A surface that mixes proline- and glycine-rich loops with oily and charged side chains poses a chemical problem: a binder must cover the nonpolar groups without stranding polar ones away from water. Here that surface belonged to a catechol 2,3-dioxygenase-like lactoylglutathione lyase family enzyme from the Terrabacteria group, and its partner was a 92-residue helical minibinder. All structures and binding outcomes below were computed, not measured.

Target sequence: MARDVQITFDCADPAALAAFWAEALGYRLQDPPGGFASWDEALDAMGVPPESRNDASAVVDPGGAGPRLFFQRVPEGKKAKNRVHLDVRAAPGLDGDERMAALEAEADRLASHGATRLQRQDPKPPLGAGHIVMADPEGNEFCLD

Starting binder sequence: GLSEEARELAEAIREELKGKSAEEKKEFFRGQFRALFSAIPEDSSEEELELYIEAAKGILLIMLNPMGFSDRQIDRLARRMVRYQAYRKKNQ

Folding the sequences together gives this model.
């Protein structure tokens, strides 16, 4: 029996990083609990101080199928390459030059949202399809493939 | 893991909320947190705060667990909330 997973990012700015990943995945910021009109209203009710309101954030798949991403503020900065990264399927159903063009377009789009291009791996037919290595706004590596 | 006390409180809250509208649930949660924070003594020890932290976890379990918050995330939030409110009472 398969189990659900949640992915957690330790980060400096949960709200900003959550917004980036919502854009990258077609996810949305998680809505507040039912009945509350905003997270500020919910956090007021919970007694959370204003200075702590960006201590965490989350994004969800609007379709319900993908894992929730949770972002939590930590004081430590990134010191080395991440040992785990996400592969974003940015060109489903496409092959060859059309696929790489779609990945390049997505890389450009995400760069306008604060990502950084790190490397492109060219296709090596018949098995190597190519990919683009990116960093999110906090330097976490991920791939477009 | 949640303690038995937090789980028991969560079950009681879940039963209380059956059939309520979203607006009624919102007002219920507002009331629960207000009552919880009112009950924290002005000079609580860390041991005394654990009771309030467990109560907060029970409330948060019902409020946030269906949204995907894990037990660990709920525990961390409950501790931050209760310690902040205790700090405010000590420094007023």

Each step made substitutions in the best design so far and was judged against it. Only improvements were carried forward.

## Step 1: K26I/M63Y/L64Y

Binder K26 lay against target G35 and F36 and formed a salt bridge with E41. M63 covered target P33, F36 and M46, while L64 grazed P33 and M46. The predicted binding verdict on K26I/M63Y/L64Y: greatly worsened. No reliable complex emerged, perhaps because adjacent tyrosines crowded the interface.

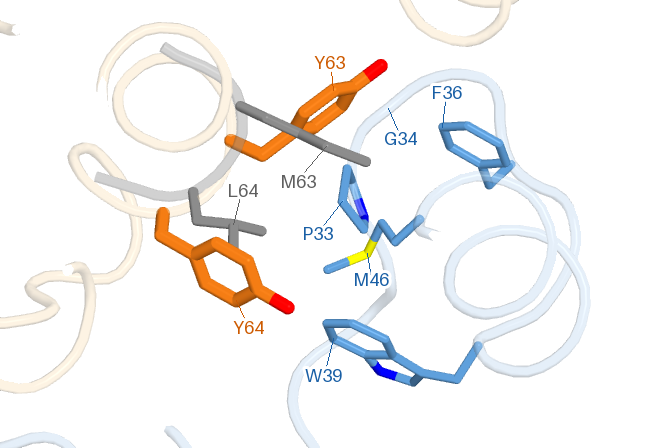
M63Y/L64Y laid onto the earlier pose near target P33, F36 and M46, with old side chains gray, new ones orange and target residues blue. Each close-up shows one of several predicted models, with close polar atoms joined by dashes; a bond that most other predictions lack is treated as absent in the text.

## Step 2: K26H/L60Y/Y84S

Binder K26 paired with target E41, L60 brushed target M46, and Y84 rested on target P49. With K26H/L60Y/Y84S, the target was expected to be held about equally tightly. H26 hydrogen-bonded to the target backbone at G35 and F36, and Y60 at M46, while S84 made no lasting contact. Gains and losses may have cancelled.

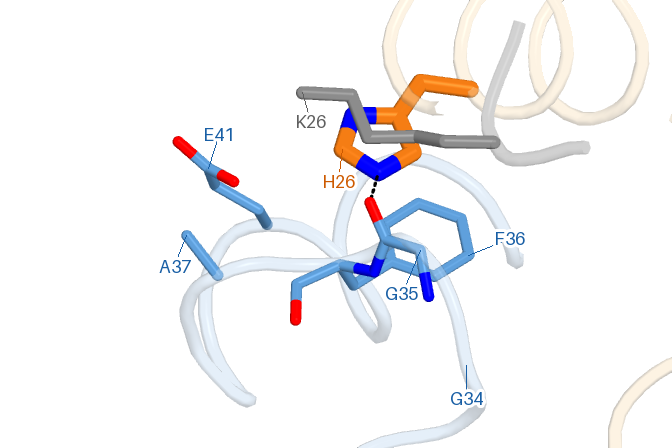
K26H beside target G35, F36 and E41.

## Step 3: F33M/F37V/L64Q

Binder F33 and F37 together covered target A45, M46 and G47, with L64 at the edge of M46. On the matter of F33M/F37V/L64Q, predicted binding suffered badly. The binder could not be placed with confidence. Removing both rings and adding a polar amide plausibly spoiled the oily enclosure around target M46.

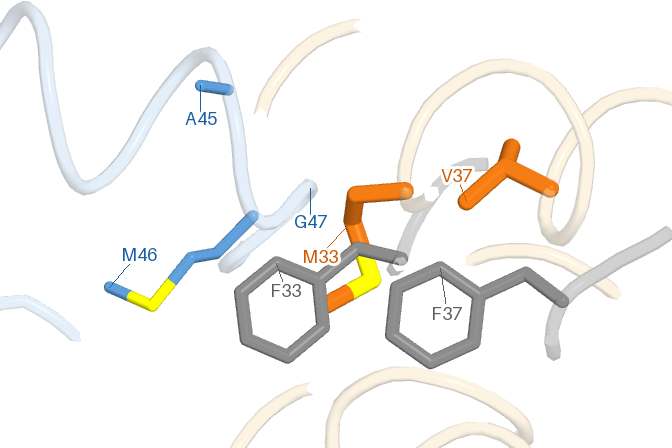
F33M/F37V beside target A45, M46 and G47.

## Step 4: K26E/G68F

Binder K26 offered its positive charge to target E41, and the G68 backbone hydrogen-bonded to target R68. For K26E/G68F, the computed verdict was weaker binding. F68 lay against target Q30 and R68, but binder M67 lost its hold on Q30. E26 gained a backbone bond to target G34 yet sat near E41, so repulsion probably contributed.

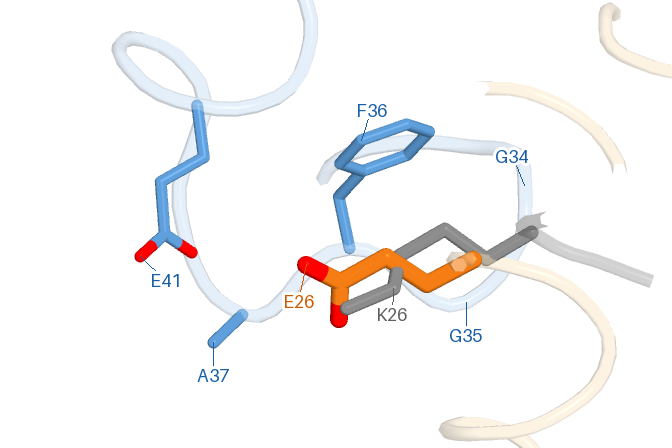
K26E near target G34, F36 and E41.

## Step 5: M67D/G68K

In the binder's loop, M67 nestled among target Q30, P32, P33 and W39, and G68 bonded to target R68. Had M67D/G68K been adopted, the target would have been held far more weakly, by prediction. No trustworthy pose was found. Burying aspartate among nonpolar rings and bringing lysine near arginine were both likely costs.

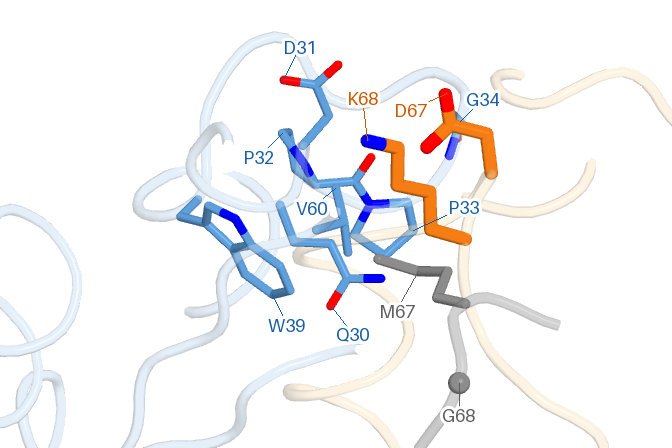
M67D/G68K laid onto the earlier pose near target Q30, P32, P33 and W39.

## Step 6: L60K/M67L

Binder L60 scarcely reached target M46, whereas M67 sat against target Q30, P32, P33 and W39. As for L60K/M67L, modelled binding improved, and both substitutions were carried forward. K60 remained peripheral. L67 kept the backbone bond to target Q30 and the packing against P33 and W39, and binder G68 gained a backbone bond to target Q6. Leucine, less flexible than methionine, may have settled the loop, although its effect was not isolated.

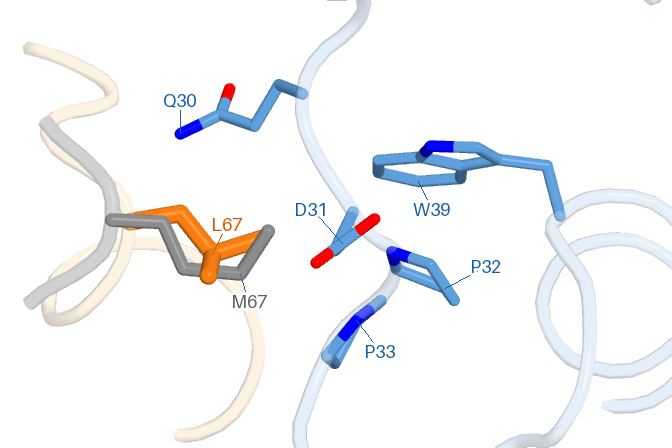
M67L beside target Q30, P33 and W39.

## Step 7: F29A/Q85A

Binder F29 only skimmed target A45, and Q85 hydrogen-bonded to the backbone of target G47. The verdict on F29A/Q85A was much poorer predicted binding. No dependable complex formed. Alanine could not supply glutamine's hydrogen bond, and the missing ring may have supported the binder's own fold.

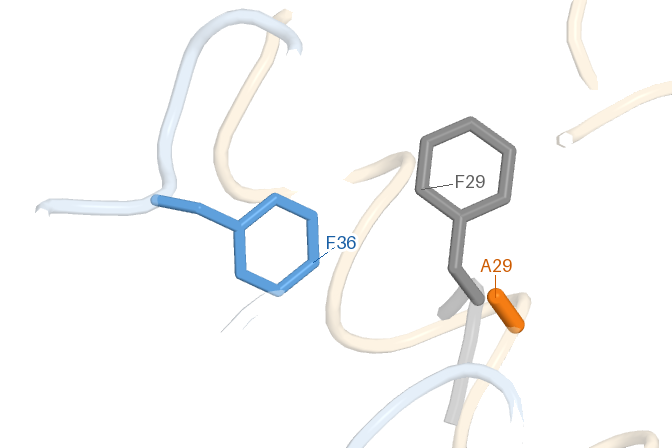
F29A near target F36.

## Step 8: K26R/F69Y/Q73L

Binder K26 engaged target G35, F36 and E41. F69 touched target W39, R68 and F70, and Q73 met the last two. With K26R/F69Y/Q73L, the target was predicted to be held more tightly, and all three were kept.

R26 gave up the salt bridge but added a backbone bond to target G34, while binder F29 and R30 closed onto target F36. Y69 lay against target A56 and F70, and L73 against F70. Closer coverage of the target's glycine loop and an oilier neighbor for F70 could both have helped, but the credit could not be divided.

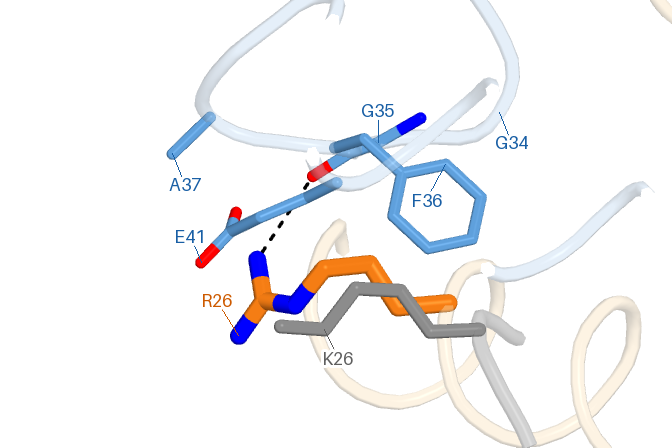
K26R beside target G34, G35, F36 and E41.

## Step 9: S70P/R80K

Binder S70 had no regular partner, and R80 formed a salt bridge with target D55, close to the like charge of target R73. In the case of S70P/R80K, computed binding was essentially unaffected. P70 reached target F70 and K80 kept the salt bridge, suggesting that either positive side chain could serve.

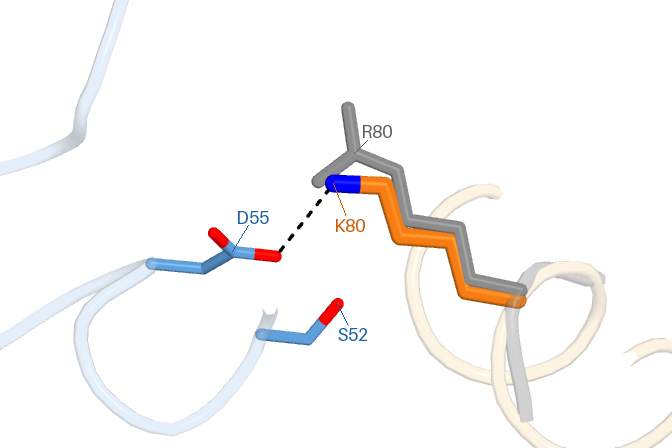
R80K near target S52 and D55.

## Step 10: L73I/Y84I

Binder L73 leaned on target F70, and Y84 on target P49 and P50. The modelled verdict on L73I/Y84I: much weaker binding. The binder's placement was uncertain. Isoleucine branches close to the backbone and may have fitted poorly at these helical positions.

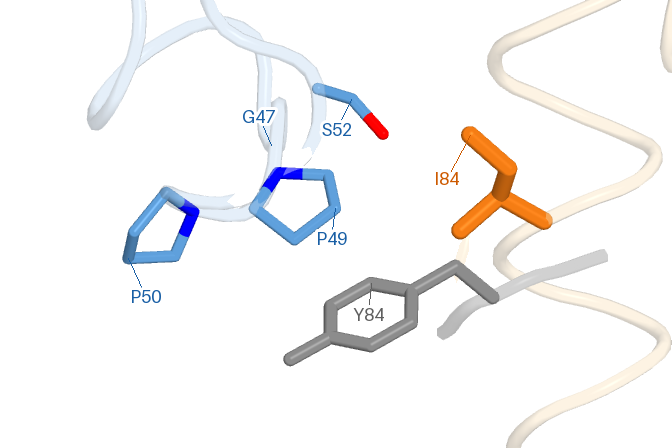
Y84I near target P49 and P50.

## Step 11: L67Y/Y84L

Binder L67 fitted against target Q30, P33 and W39, while Y84 covered target P49 and P50. Adopting L67Y/Y84L was expected to loosen the hold on the target greatly. No convincing pose remained. Tyrosine may have been too large for the space that leucine filled.

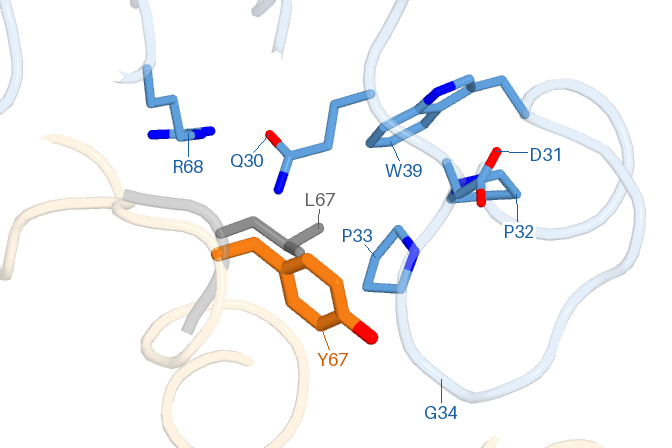
L67Y near target Q30, P33, W39 and R68.

## Step 12: K60M/Y69F/R80M

Binder K60 grazed target M46 and V48, Y69 contacted target A56 and F70, and R80 paired with target D55. On the matter of K60M/Y69F/R80M, predicted binding suffered severely. F69 kept the ring's contacts, M60 met target M46, and M80 met target P49 and S52. That packing apparently could not repay the loss of the salt bridge and of binder L67's backbone bonds to target Q30 and R68.

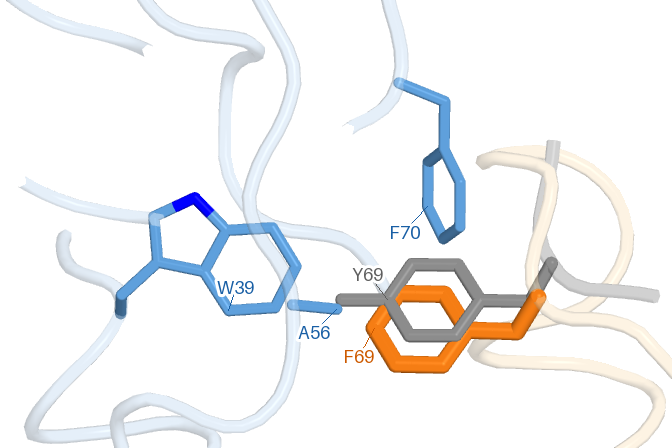
Y69F beside target W39, A56 and F70.

## Step 13: P66D/Y69F

The backbone of binder P66 bonded to target R68, and Y69 rested on target A56 and F70. For P66D/Y69F, the computed verdict was far weaker binding. Both new residues kept those contacts, but binder L67 and G68 lost backbone bonds to target Q30, R68 and Q6. Removing proline's rigidity, the tyrosine hydroxyl or both probably disturbed the loop.

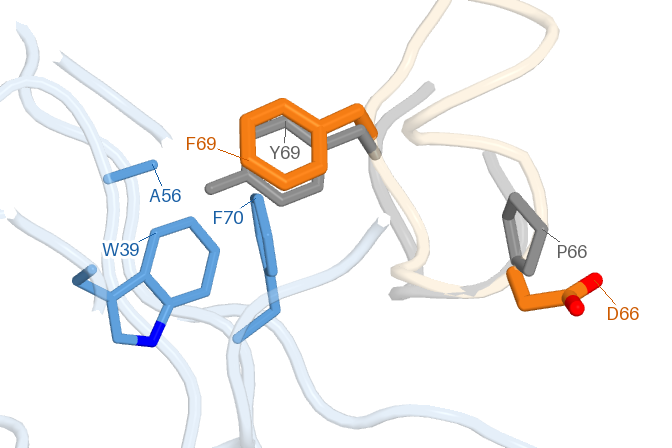
Y69F/P66D with target W39, A56 and F70.

## Step 14: Y69F/L73I

Binder Y69 and L73 shared target F70. With Y69F/L73I, the target was predicted to be held much more weakly. F69 kept its partners, I73 shifted to target Q72, and binder L67 again lost its bond to target Q30. The recurring losses with Y69F suggested that the hydroxyl mattered, though it was never removed alone and the contacts showed no target hydrogen bond to explain its role.

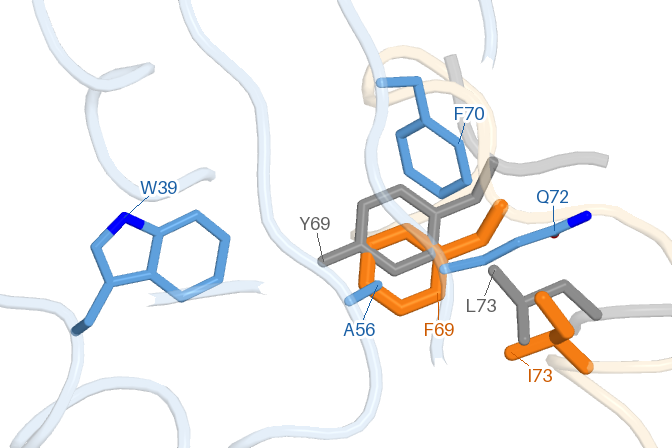
Y69F/L73I near target A56, F70 and Q72.

## Step 15: Y69I/L73M/Q85L

Binder Y69 and L73 covered target F70, and Q85 bonded to target G47. As for Y69I/L73M/Q85L, modelled binding suffered heavily. No reliable arrangement was found, possibly because an aromatic contact and a hydrogen bond disappeared together.

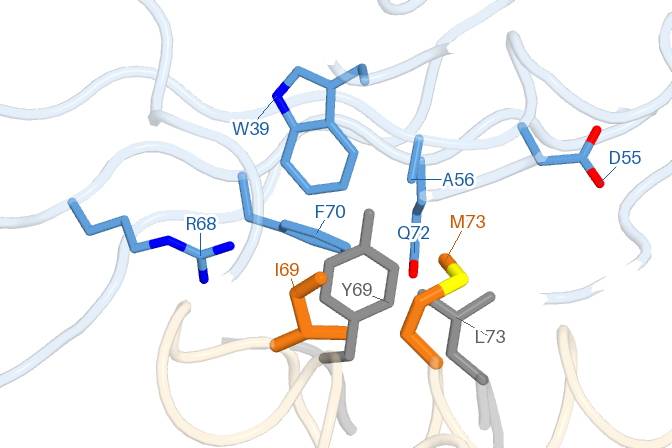
L73M/Y69I near target W39, A56, F70 and Q72.

## Step 16: F33K/Y84M

Binder F33 lay over target A45 and M46, and Y84 over target P49 and P50. The predicted binding verdict on F33K/Y84M: sharply worsened. The complex could not be modelled confidently. A charged lysine was probably ill suited to the nonpolar patch that phenylalanine had covered.

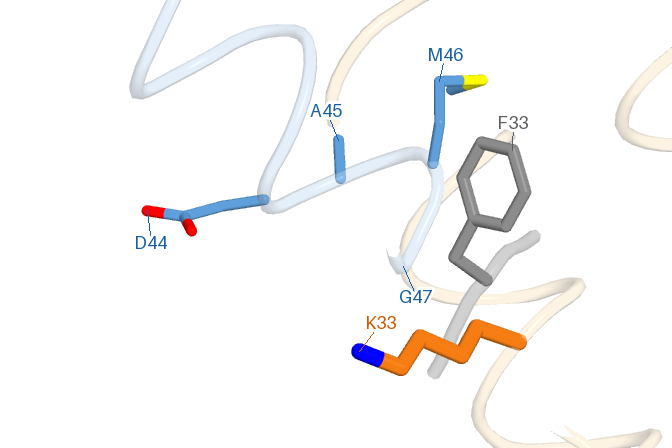
F33K near target D44, A45 and M46.

## Step 17: M63L/Y84E

Binder M63 spanned target P33, F36 and M46, while Y84 faced target P49 and P50. Had M63L/Y84E been adopted, the expected hold on the target would have been far weaker. L63 no longer reached target F36, E84 found no stable partner, and binder Q85 lost its bond to target G47. Since serine at 84 had been tolerated in step 2, leucine's shorter reach or glutamate's charge seemed likelier causes than loss of the ring alone.

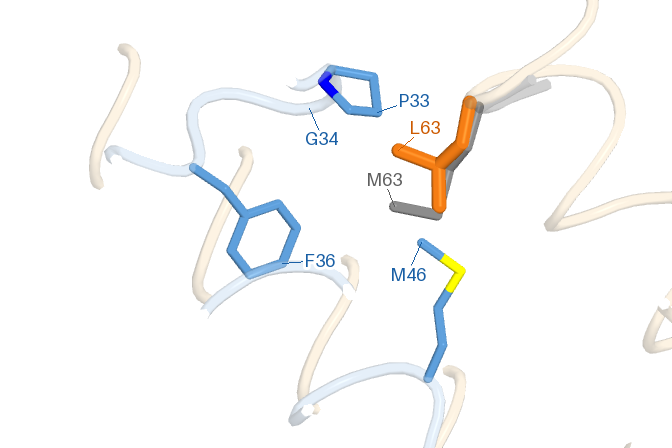
M63L beside target P33, F36 and M46.

## Step 18: A22H/L67I

Binder A22 touched target G35, and the L67 backbone bonded to target Q30 and R68. In the case of A22H/L67I, computed binding fell steeply. H22 made only glancing contact, and I67 kept its packing but lost the bond to Q30. Histidine's bulk or isoleucine's branching may have displaced the backbone.

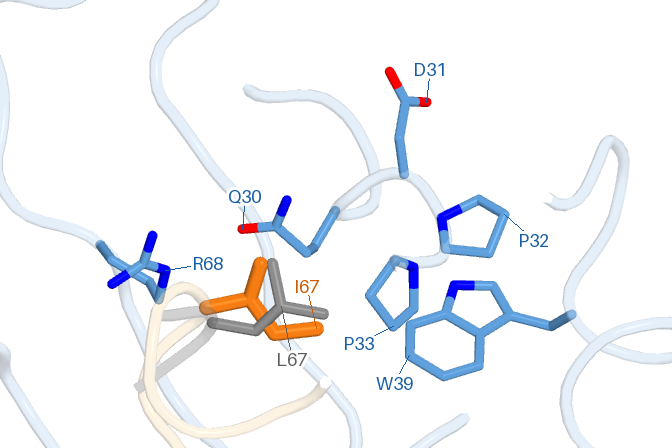
L67I beside target Q30, P33, W39 and R68.

## Step 19: F29L/M81I

Binder F29 pressed against target G34 and F36, while M81 brushed target M46, G47 and P49. The verdict on F29L/M81I was much weaker predicted binding. I81 packed against target G47 and V48, but L29 lost contact, and binder R26 and P66 lost backbone bonds to target G34 and R68, respectively. The ring at 29 may have helped seat the target's glycine loop.

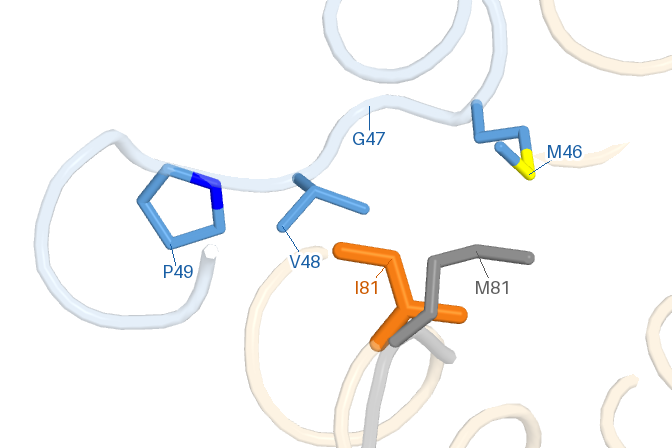
M81I near target M46, G47, V48 and P49.

## What the target wants from a binder

The best design overall came from step 8 and carried K26R/L60K/M67L/F69Y/Q73L. It was predicted to bind far better than the starting design, through a confidently modelled interface.

Final binder sequence: GLSEEARELAEAIREELKGKSAEEKREFFRGQFRALFSAIPEDSSEEELELYIEAAKGIKLIMLNPLGYSDRLIDRLARRMVRYQAYRKKNQ

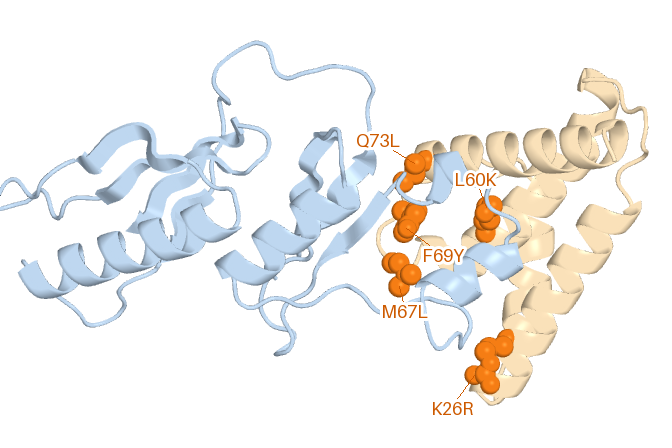
The final complex, with the target pale blue, the binder pale orange and side chains that differ from the start as orange spheres.

Because substitutions always came in groups, preferences at single positions remained inferences. The predictions favored nonpolar cover for target F36 and M46, supplied by binder F29, F33, F37 and the long, flexible M63, with R26 bonding to the target backbone at G34 and G35. In the binder's loop they favored leucine at 67 against target P33 and W39, tyrosine at 69 against target A56 and F70, and a backbone able to bond to target Q30, R68 and Q6. Along the following helix they favored leucine at 73, a positive charge at 80 for target D55, and a hydrogen-bond donor at 85 for target G47. Binder Y84 covered target P49 and P50, although its necessity was less clear.

The predictions disfavored variants that put charges into the oily contacts at binder positions 33 and 67, an acid near target E41, tyrosine at 63 or 67, or isoleucine at 67 or 73. They also went against shrinking the rings at 29, 33 and 37, and against extra packing gained at the expense of the loop's backbone hydrogen bonds.